The starting design was an antibody Fv set against a mostly helical stretch of a DUF1508 domain-containing protein from Pseudonocardiaceae. All structures and binding effects described here are model predictions, and experiments might show something different.

Target sequence: MGEADRWRWRMSGYDDRVHAFPSDERPASFVEAACTHSVPFGKIRSTHEGPRCLACLLIIGDRLAEQHSISAFDQ

Starting design: VH: EVQLVQSGAEVKKPGESLKISCRGSGYNSTGYAIGWVRQMPGKGLEWMGIIHPYYSFTRYSPSFQGQVTISADKSINTAYLQWSSLKASDTAMYYCARLSYSRRGGGHFYVYWGQGTLVTVSS VL: DIQMTQSPSSLSASVGDRVTITCRASQSIGDKLNWYQQKPGKTPKLLIYAASSLQSGVPSRFSGSGSGTDFTLTISSLQPEDFATYYCQQTYDEDFFSFGQGTKVEIK

Predicted starting complex, target first:
């Protein structure tokens, strides 16, 4: 599973921003986004539209950059 | 080493268009955003906005929304700041800076700055 | 929008003095505050991030403190190279990383 597939972008009911949540997250009391924003599972909205969390973008972008760099060396 | 190199100084007249550039090197742009900061003569720093080229994510300060366009060409790791019609009040130094994020501290900050582009707009 | 207000706007001090600059946010920003130094004709230089974290290569005479709405940059013993303008910046609101208006530190 590639790094991009590990994350699901969904709006948090706590701050009305779209965060990167773990793709395989089971229902739990709280779910933690990549930026560590923590929200009850029932407060994660189904929409992926809206203002995206910049911290999540930078964290996921950095992980994607690392993945590409490792692949380049393997060639 | 991380470097941001900005385009050269500009002397323009009111009503003219302008596009200035900020080229990054020494890093993979997928992980970073570029911010623009204005400094009018003798005045303080003003945050104008930011772009993350990989995501095409852009945000503008309320004061600059609709006044400038921030764009990027990720194939050459370059961000742009553009005016369709310059005003004398656009006379300023314009800095670009690379946005960093500390996961441990949970905060955003600018460590790497371009050298600045002086834009002079006079009638 | 979060407004950042610095005080004083300027100050005069002698080498060796303890200098304190304050920055107040119009609402709570947690610890999401940075301090920058800028000398005439030069680019800004990051000193402190996350209110109190000292950036690599910055002398230990610089320190930051505070959380919520009130923040302080302290220079424990002012040096000749510290005469500059200092800016705070909040990054709590990711839509608007507003700066304070600056504090100019001049030689007495």
């Amino acid at each position: 599973m590639g790094e991009a597939d590990r994350w699901r972008w969904r709006m948090s009911g706590y701050d009305d921003r779209v965060h990167a949540f773990p793709s395989d997250e089971r229902p739990a009391s709280f779910v933690e986004a990549a930026c560590t924003h923590s929200v009850p599972f029932g407060k994660i909205r189904s929409t992926h539209e809206g203002p995206r969390c910049l911290a999540c973008l930078l964290i996921i972008g950095d992980r994607l950059a690392e993945q590409h760099s490792i692949s380049a060396f393997d060639q | 080493e991380v470097q941001l190199v900005q385009s050269g100084a500009e002397v323009k007249k009111p009503g003219e268009s302008l596009k200035i550039s900020c080229r990054g090197s020494g890093y993979n742009s997928t992980g970073y955003a570029i911010g623009w900061v204005r400094q009018m003569p003798g005045k303080g720093l003003e945050w104008m906005g930011i772009i993350h080229p990989y995501y095409s994510f852009t945000r503008y300060s309320p004061s600059f929304q609709g006044q400038v366009t921030i764009s990027a060409d990720k194939s050459i790791n370059t961000a742009y700041l553009q005016w369709s019609s310059l005003k004398a009040s656009d006379t300023a130094m314009y800095y670009c800076a690379r946005l960093s994020y500390s996961r441990r501290g949970g905060g955003h900050f600018y460590v790497y700055w371009g050298q600045g582009t002086l834009v002079t707009v006079s009638s | 929008d979060i407004q950042m207000t610095q005080s004083p706007s300027s100050l005069s001090a002698s080498v060796g003095d303890r200098v304190t600059i304050t920055c107040r946010a119009s609402q709570s920003i947690g610890d999401k505050l940075n301090w920058y130094q800028q000398k005439p004709g030069k680019t800004p230089k990051l000193l402190i991030y996350a209110a109190s974290s000292l950036q690599s290569g910055v002398p230990s005479r610089f320190s930051g403190s505070g959380s919520g709405t009130d923040f302080t940059l302290t220079i424990s013993s002012l040096q000749p190279e510290d005469f500059a303008t200092y800016y705070c910046q909040q990054t709590y609101d990711e839509d608007f990383f507003s700066f304070g208006q600056g504090t100019k530190v001049e030689i007495k």

Residues are numbered sequentially along each chain, not by an antibody scheme. Target L54 lay at the centre of the interface, surrounded by heavy I50, F57, L99 and H108 and light E94 and F97. In CDR-H3, heavy Y101 covered target A55, L58 and I59. In CDR-H2, heavy Y55 hydrogen-bonded to target R52 and the backbone of L57 and G61. Farther along the helix, heavy Y54 met target L64 and heavy N28 met target A65. From CDR-L3, light E94 hydrogen-bonded to the backbone of target L54 and A55, while light D95 formed a salt bridge with target R17.

Each variant was compared with the parent sequence, meaning the best design up to that point.

Heavy F57M/H108V with light D95W/F97L ranked worse. In the parent, the three replaced rings all touched target L54, and light D95 paired with target R17. The variant could not be placed reliably, so lost packing and lost charge pairing are only plausible causes, and no single substitution can be blamed.

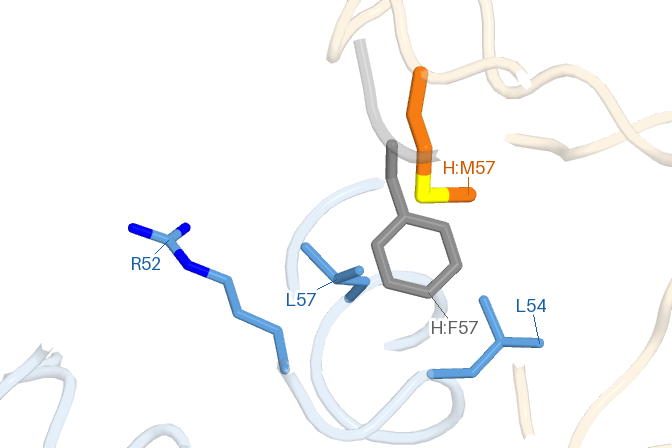
Heavy F57M beside target R52, L54 and L57, with the old side chain in gray, the new one in orange and target residues in blue. Only one of the repeated predictions is pictured each time, with dashes for its possible hydrogen bonds; the description keeps to bonds found in a majority of the models.

With heavy G31F, computed binding went down. This CDR-H1 glycine had only grazed target L58, G61 and D62. A large ring may have been hard to accommodate with the rest of the starting interface unchanged, but there was no dependable structure to confirm this.

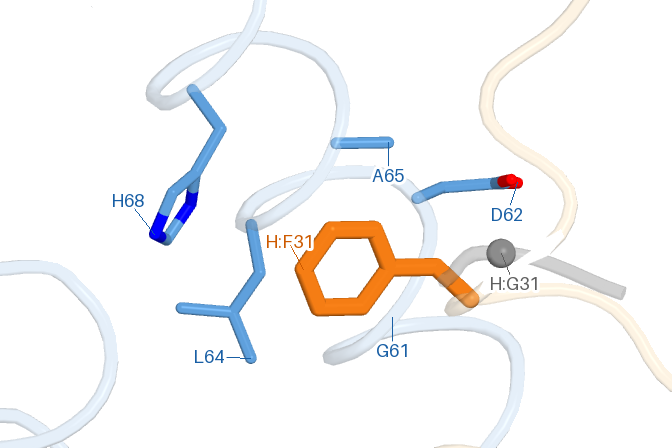
Heavy G31F with target G61, D62, L64, A65 and H68.

The modelled interface deteriorated with heavy R103Y. The arginine had rested on target I59, close to the like charge of target R63. Removing that repulsion might seem helpful, yet tyrosine brought no benefit here. The variant's placement was uncertain, leaving the result unexplained.

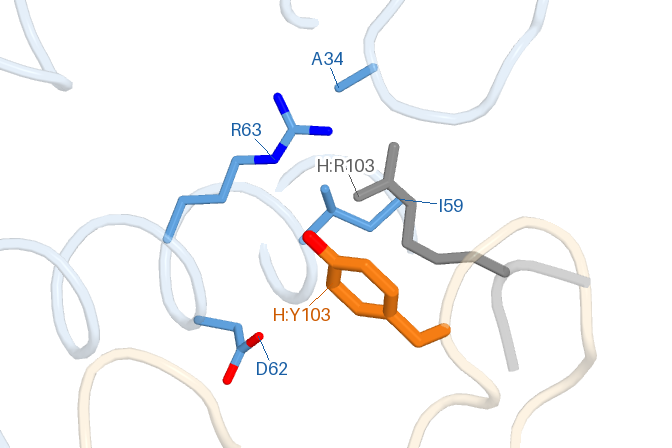
Heavy R103Y with target A34, I59, D62 and R63.

Light D95Q ranked below the parent sequence. Glutamine can form hydrogen bonds but lacks the charge that paired aspartate with target R17. No reliable structure emerged, though the result suggests that giving up this salt bridge with nothing to replace it was costly.

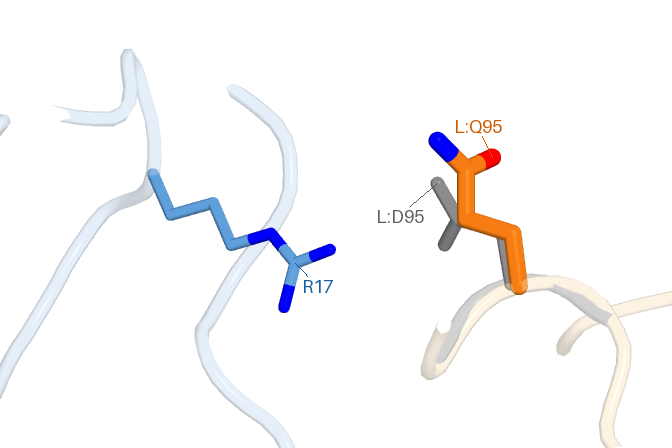
Light D95Q beside target R17.

Heavy T30G/Y55E/F57M/R103L sent computed binding far down. Heavy T30 had made only glancing contact and heavy R103 had met target I59, whereas the rings of heavy Y55 and F57 both lay against target R52 and L57. Removing those rings and putting a charge by a largely nonpolar surface may have hurt, but the variant had no trustworthy pose and the effects cannot be separated.

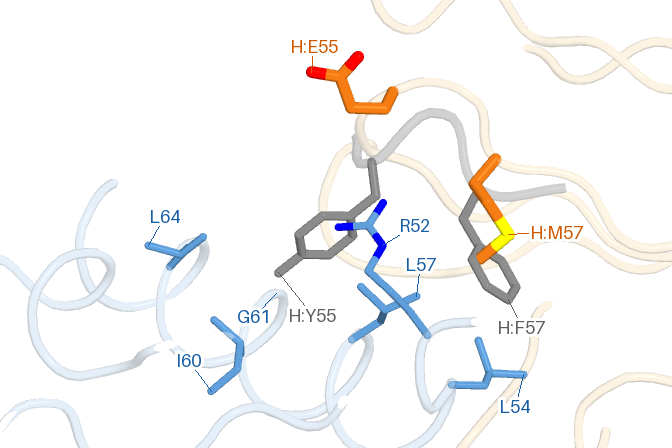
Heavy Y55E and F57M, laid onto the parent's pose, with target R52, L54, L57, I60, G61 and L64.

Heavy N28I left the ranking essentially unchanged. Isoleucine touched target A65 just as asparagine had, while heavy Y55 lost its hydrogen bonds to the backbone of target L57 and G61. The more hydrophobic side chain found no new partner, and the starting design remained the parent sequence.

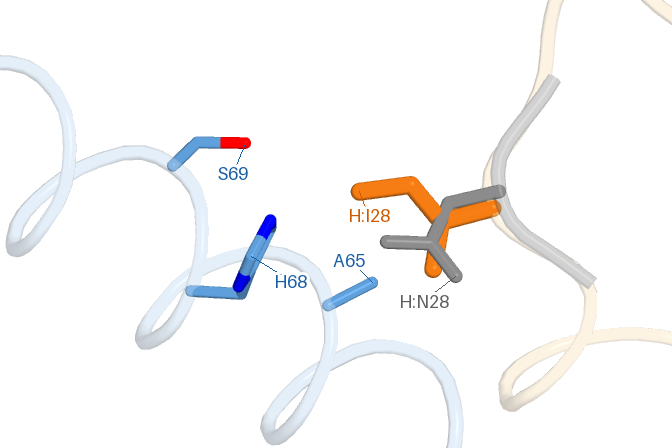
Heavy N28I with target A65, H68 and S69.

Computed binding fell with heavy Y54E. Tyrosine had leaned on target L64, and a carboxylate is a poor substitute for a ring against leucine. That explanation is an inference, since the variant's position on the target was unresolved.

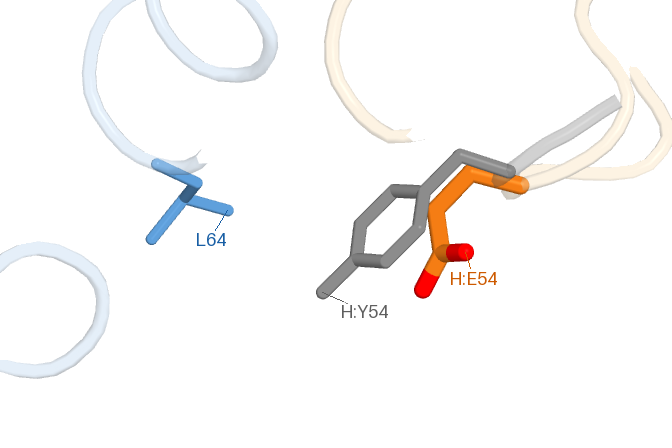
Heavy Y54E beside target L64.

Heavy T30E/G31F/Y55F with light E94D ranked better and became the parent sequence. The antibody shifted, and heavy F31 now lay against target L64, A65 and H68, while heavy E30 had no steady partner. Heavy F55 kept its backbone hydrogen bond to target R52 and contacted target L57 and I60, without the tyrosine's other hydrogen bonds. Light D94 formed a salt bridge with target R17 in place of the glutamate's contacts at target L54 and A55.

Elsewhere, heavy Y32 took over from heavy N28 at target A65, heavy L99 left target L54, and heavy Y101 left target A55. Heavy G31F had ranked worse alone, so its effect probably depended on the accompanying substitutions or the shifted pose. The gain belongs to the whole set.

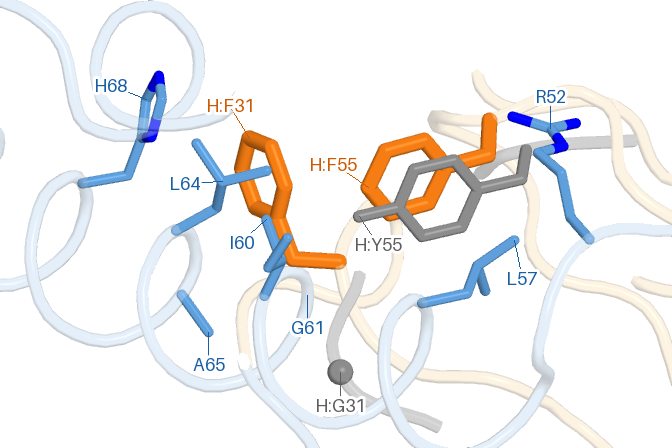
Heavy Y55F and G31F with target R52, L57, I60, G61, L64, A65 and H68.

Light D95M improved the modelled interface and was carried forward. Methionine exchanged the salt bridge for packing against target R17 and P51. Heavy F31, I50 and Y101 gained contact with target G61, L54 and A55 respectively, while heavy F57 left target R52. Unlike in the light D95Q variant, light D94 was now available to pair with target R17, which probably freed its neighbour for a nonpolar role.

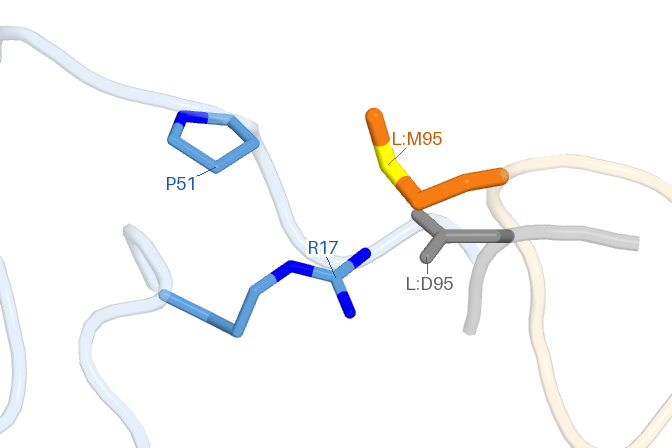
Light D95M with target R17 and P51.

Computed binding held about level with heavy R103M, which was not kept. Methionine preserved the contact with target I59 and removed the positive charge near target R63. That repulsion therefore seems to have mattered little.

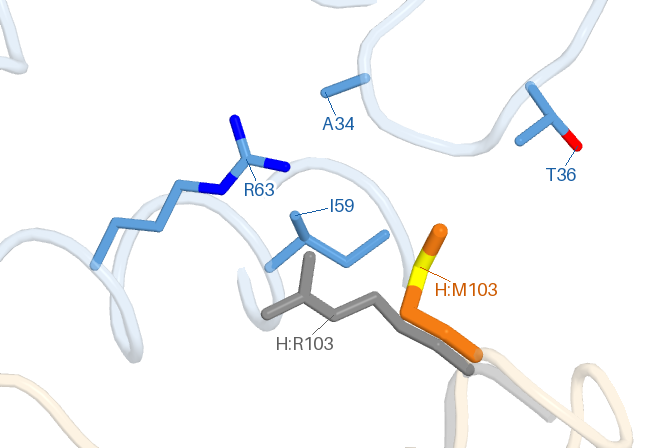
Heavy R103M with target A34, T36, I59 and R63.

Heavy H52F/S100A/R103Y/H108I ranked about the same as the parent sequence. Heavy F52 sat more closely on target L57 and L58 than histidine had, and heavy I108 added target L58 to the existing contacts with L54 and A55. Heavy A100 still only brushed target L58, heavy Y103 stayed on target I59, and heavy Y32 gained a hydrogen bond to target D62. The added contacts brought no evident advantage, and the set was dropped.

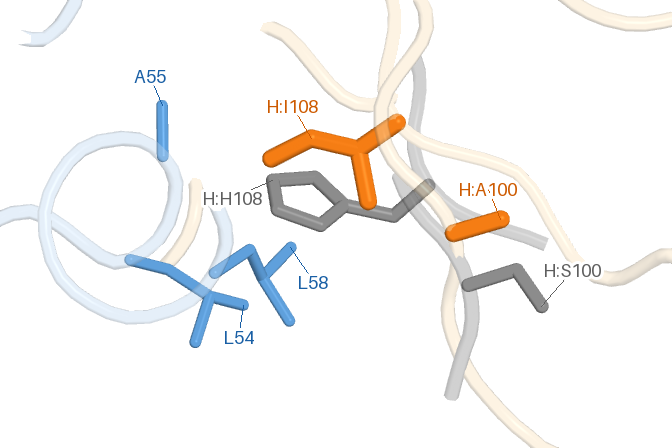
Heavy H108I and S100A with target L54, A55 and L58.

With heavy Y32R/F57L/R59N/S100P, the modelled interface deteriorated sharply. Heavy R32 only skimmed target A65, where tyrosine had packed, and heavy P100 made no lasting contact. Heavy L57 stayed on target L57, and heavy N59 kept a hydrogen bond to the backbone of target R52 while adding packing nearby. The pose moved, and despite some new contacts, heavy F31, F55 and Y101 lost target G61, L57 and I59 respectively. Proline may have distorted CDR-H3, though it was not tested alone.

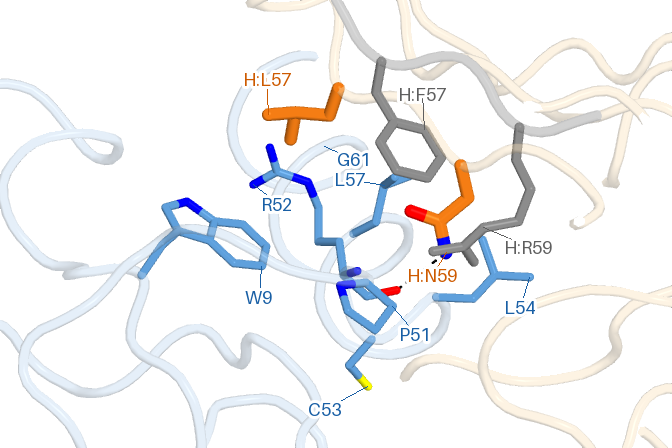
Heavy R59N and F57L with target W9, P51, R52, C53, L54, L57 and G61.

Heavy F31L/F57L/Y101W/R103G lowered computed binding. In a shifted pose, heavy W101 lay by target D62, A65 and E66, hydrogen-bonding to E66, away from the A55, L58 and I59 patch that tyrosine had covered. Heavy L31 no longer reached target G61 or L64, and heavy G103 gave up target I59. Gains such as heavy L57 touching target L54 apparently did not make up for the lost hydrophobic cover.

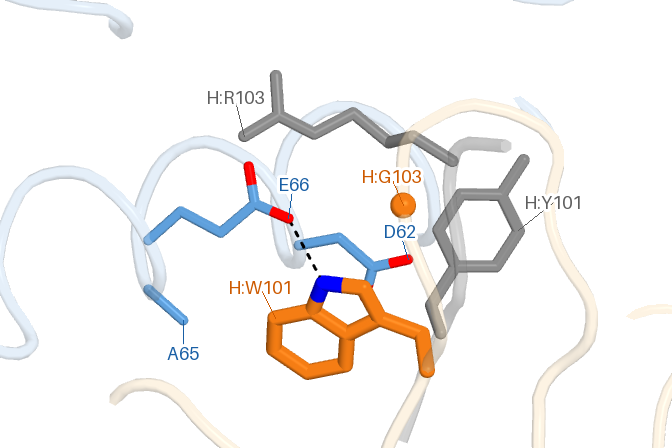
Heavy Y101W and R103G, with the parent laid onto the variant's pose, beside target D62, A65 and E66.

Heavy Y54T/F55Y/F57L with light D94A ranked far worse. The parent's three rings had together covered target W9, L57, I60 and L64, while light D94 held both target R17 and the backbone of target L54. With light M95 already present, alanine left neither position acidic. This may have compounded a loss of aromatic packing, although no reliable pose was obtained.

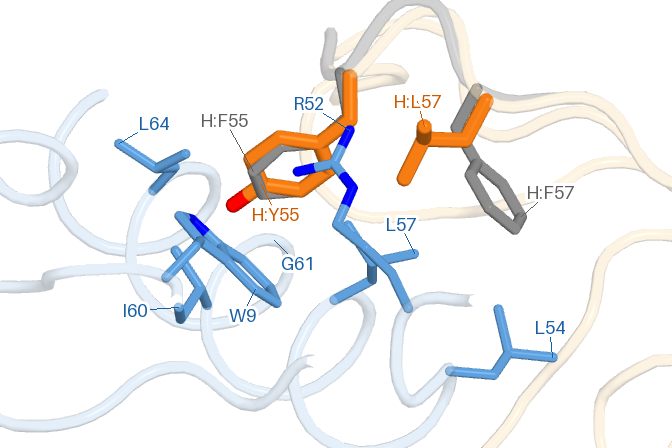
Heavy F55Y and F57L, laid onto the parent's pose, with target W9, R52, L54, L57, I60, G61 and L64.

Heavy H108F raised computed binding and entered the parent sequence. Phenylalanine retained histidine's contacts with target L54 and A55 and also reached target L58. Because this substitution came alone, it can take the credit. The likely reason is that a slightly larger, nonpolar ring better matches a surface of leucine and alanine.

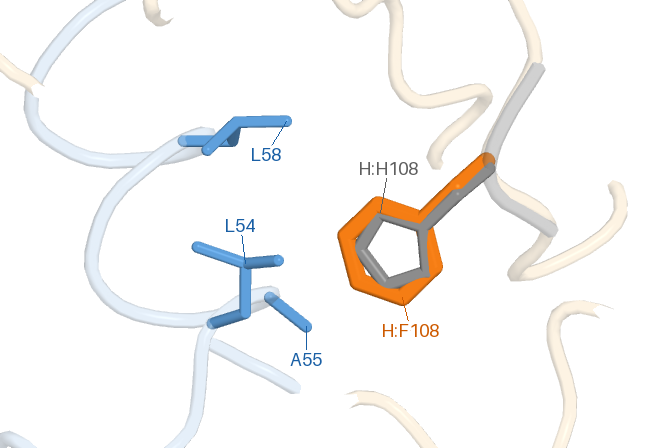
Heavy H108F with target L54, A55 and L58.

The modelled interface deteriorated with heavy F108I. Isoleucine kept target A55 and L58 but lost target L54, and heavy F31, L99 and Y101 lost target G61, L54 and A55 respectively. Isoleucine had also brought no net gain in the earlier combination, even while touching target L54. The ring's size and shape thus appeared to matter beyond hydrophobicity alone.

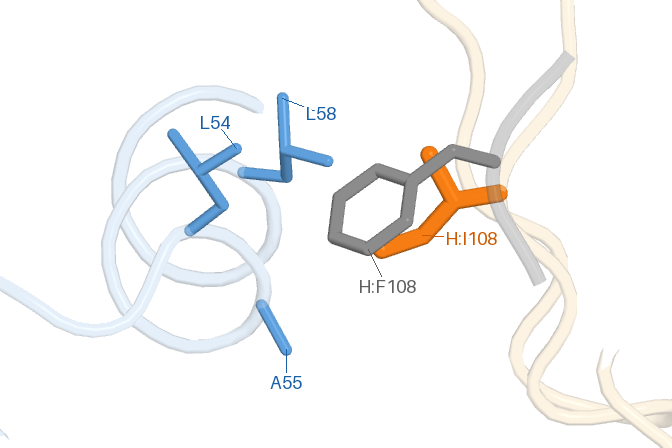
Heavy F108I with target L54, A55 and L58.

Heavy N28I, tried on the current parent sequence, made no appreciable difference to the ranking and was not kept. Asparagine had just grazed target H68, whereas isoleucine rested on target A65 and H68. Extra packing at this edge of the interface seemed to be worth little.

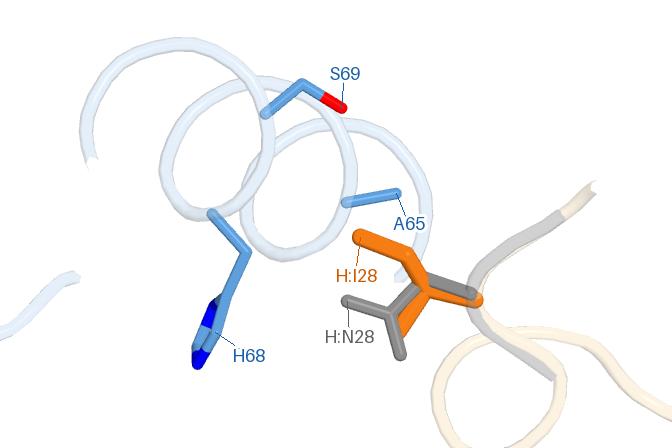
Heavy N28I beside target A65, H68 and S69.

The best design overall carried heavy T30E/G31F/Y55F/H108F and light E94D/D95M. It ranked far better than the starting design, and its interface was predicted with moderate confidence.

Final design: VH: EVQLVQSGAEVKKPGESLKISCRGSGYNSEFYAIGWVRQMPGKGLEWMGIIHPYFSFTRYSPSFQGQVTISADKSINTAYLQWSSLKASDTAMYYCARLSYSRRGGGFFYVYWGQGTLVTVSS VL: DIQMTQSPSSLSASVGDRVTITCRASQSIGDKLNWYQQKPGKTPKLLIYAASSLQSGVPSRFSGSGSGTDFTLTISSLQPEDFATYYCQQTYDDMFFSFGQGTKVEIK

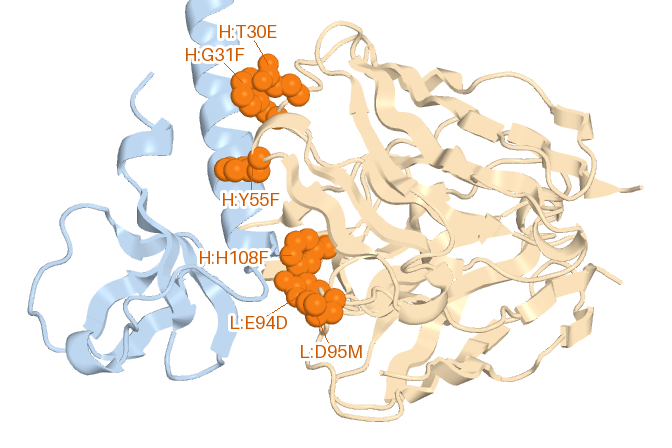
The whole final complex, with the target in pale blue, the binder in pale orange and side chains that differ from the start as orange spheres.

For this target, the predictions favor broad nonpolar cover of the helix, centred on target L54, A55, L58 and I59. Heavy F108 and Y101 supplied rings there, supported by heavy I50 and L99 and light F97, with the clearest evidence for phenylalanine at heavy 108. They also favor keeping aromatic residues at heavy 54, 55 and 57, over target W9, L57, I60 and L64. Phenylalanine at heavy 31 extended the cover to target A65 and H68, but was favored only alongside other substitutions.

Near target R17, the predictions favor retaining an acidic partner. The best arrangement was aspartate at light 94, with methionine at light 95 against target P51. Heavy 28 and 103 offered no evident gain. The changes to avoid are leaving target R17 without a salt bridge, putting glutamate in place of the CDR-H2 rings, and trading interface rings for smaller aliphatic side chains, although much of that evidence comes from substitutions made together.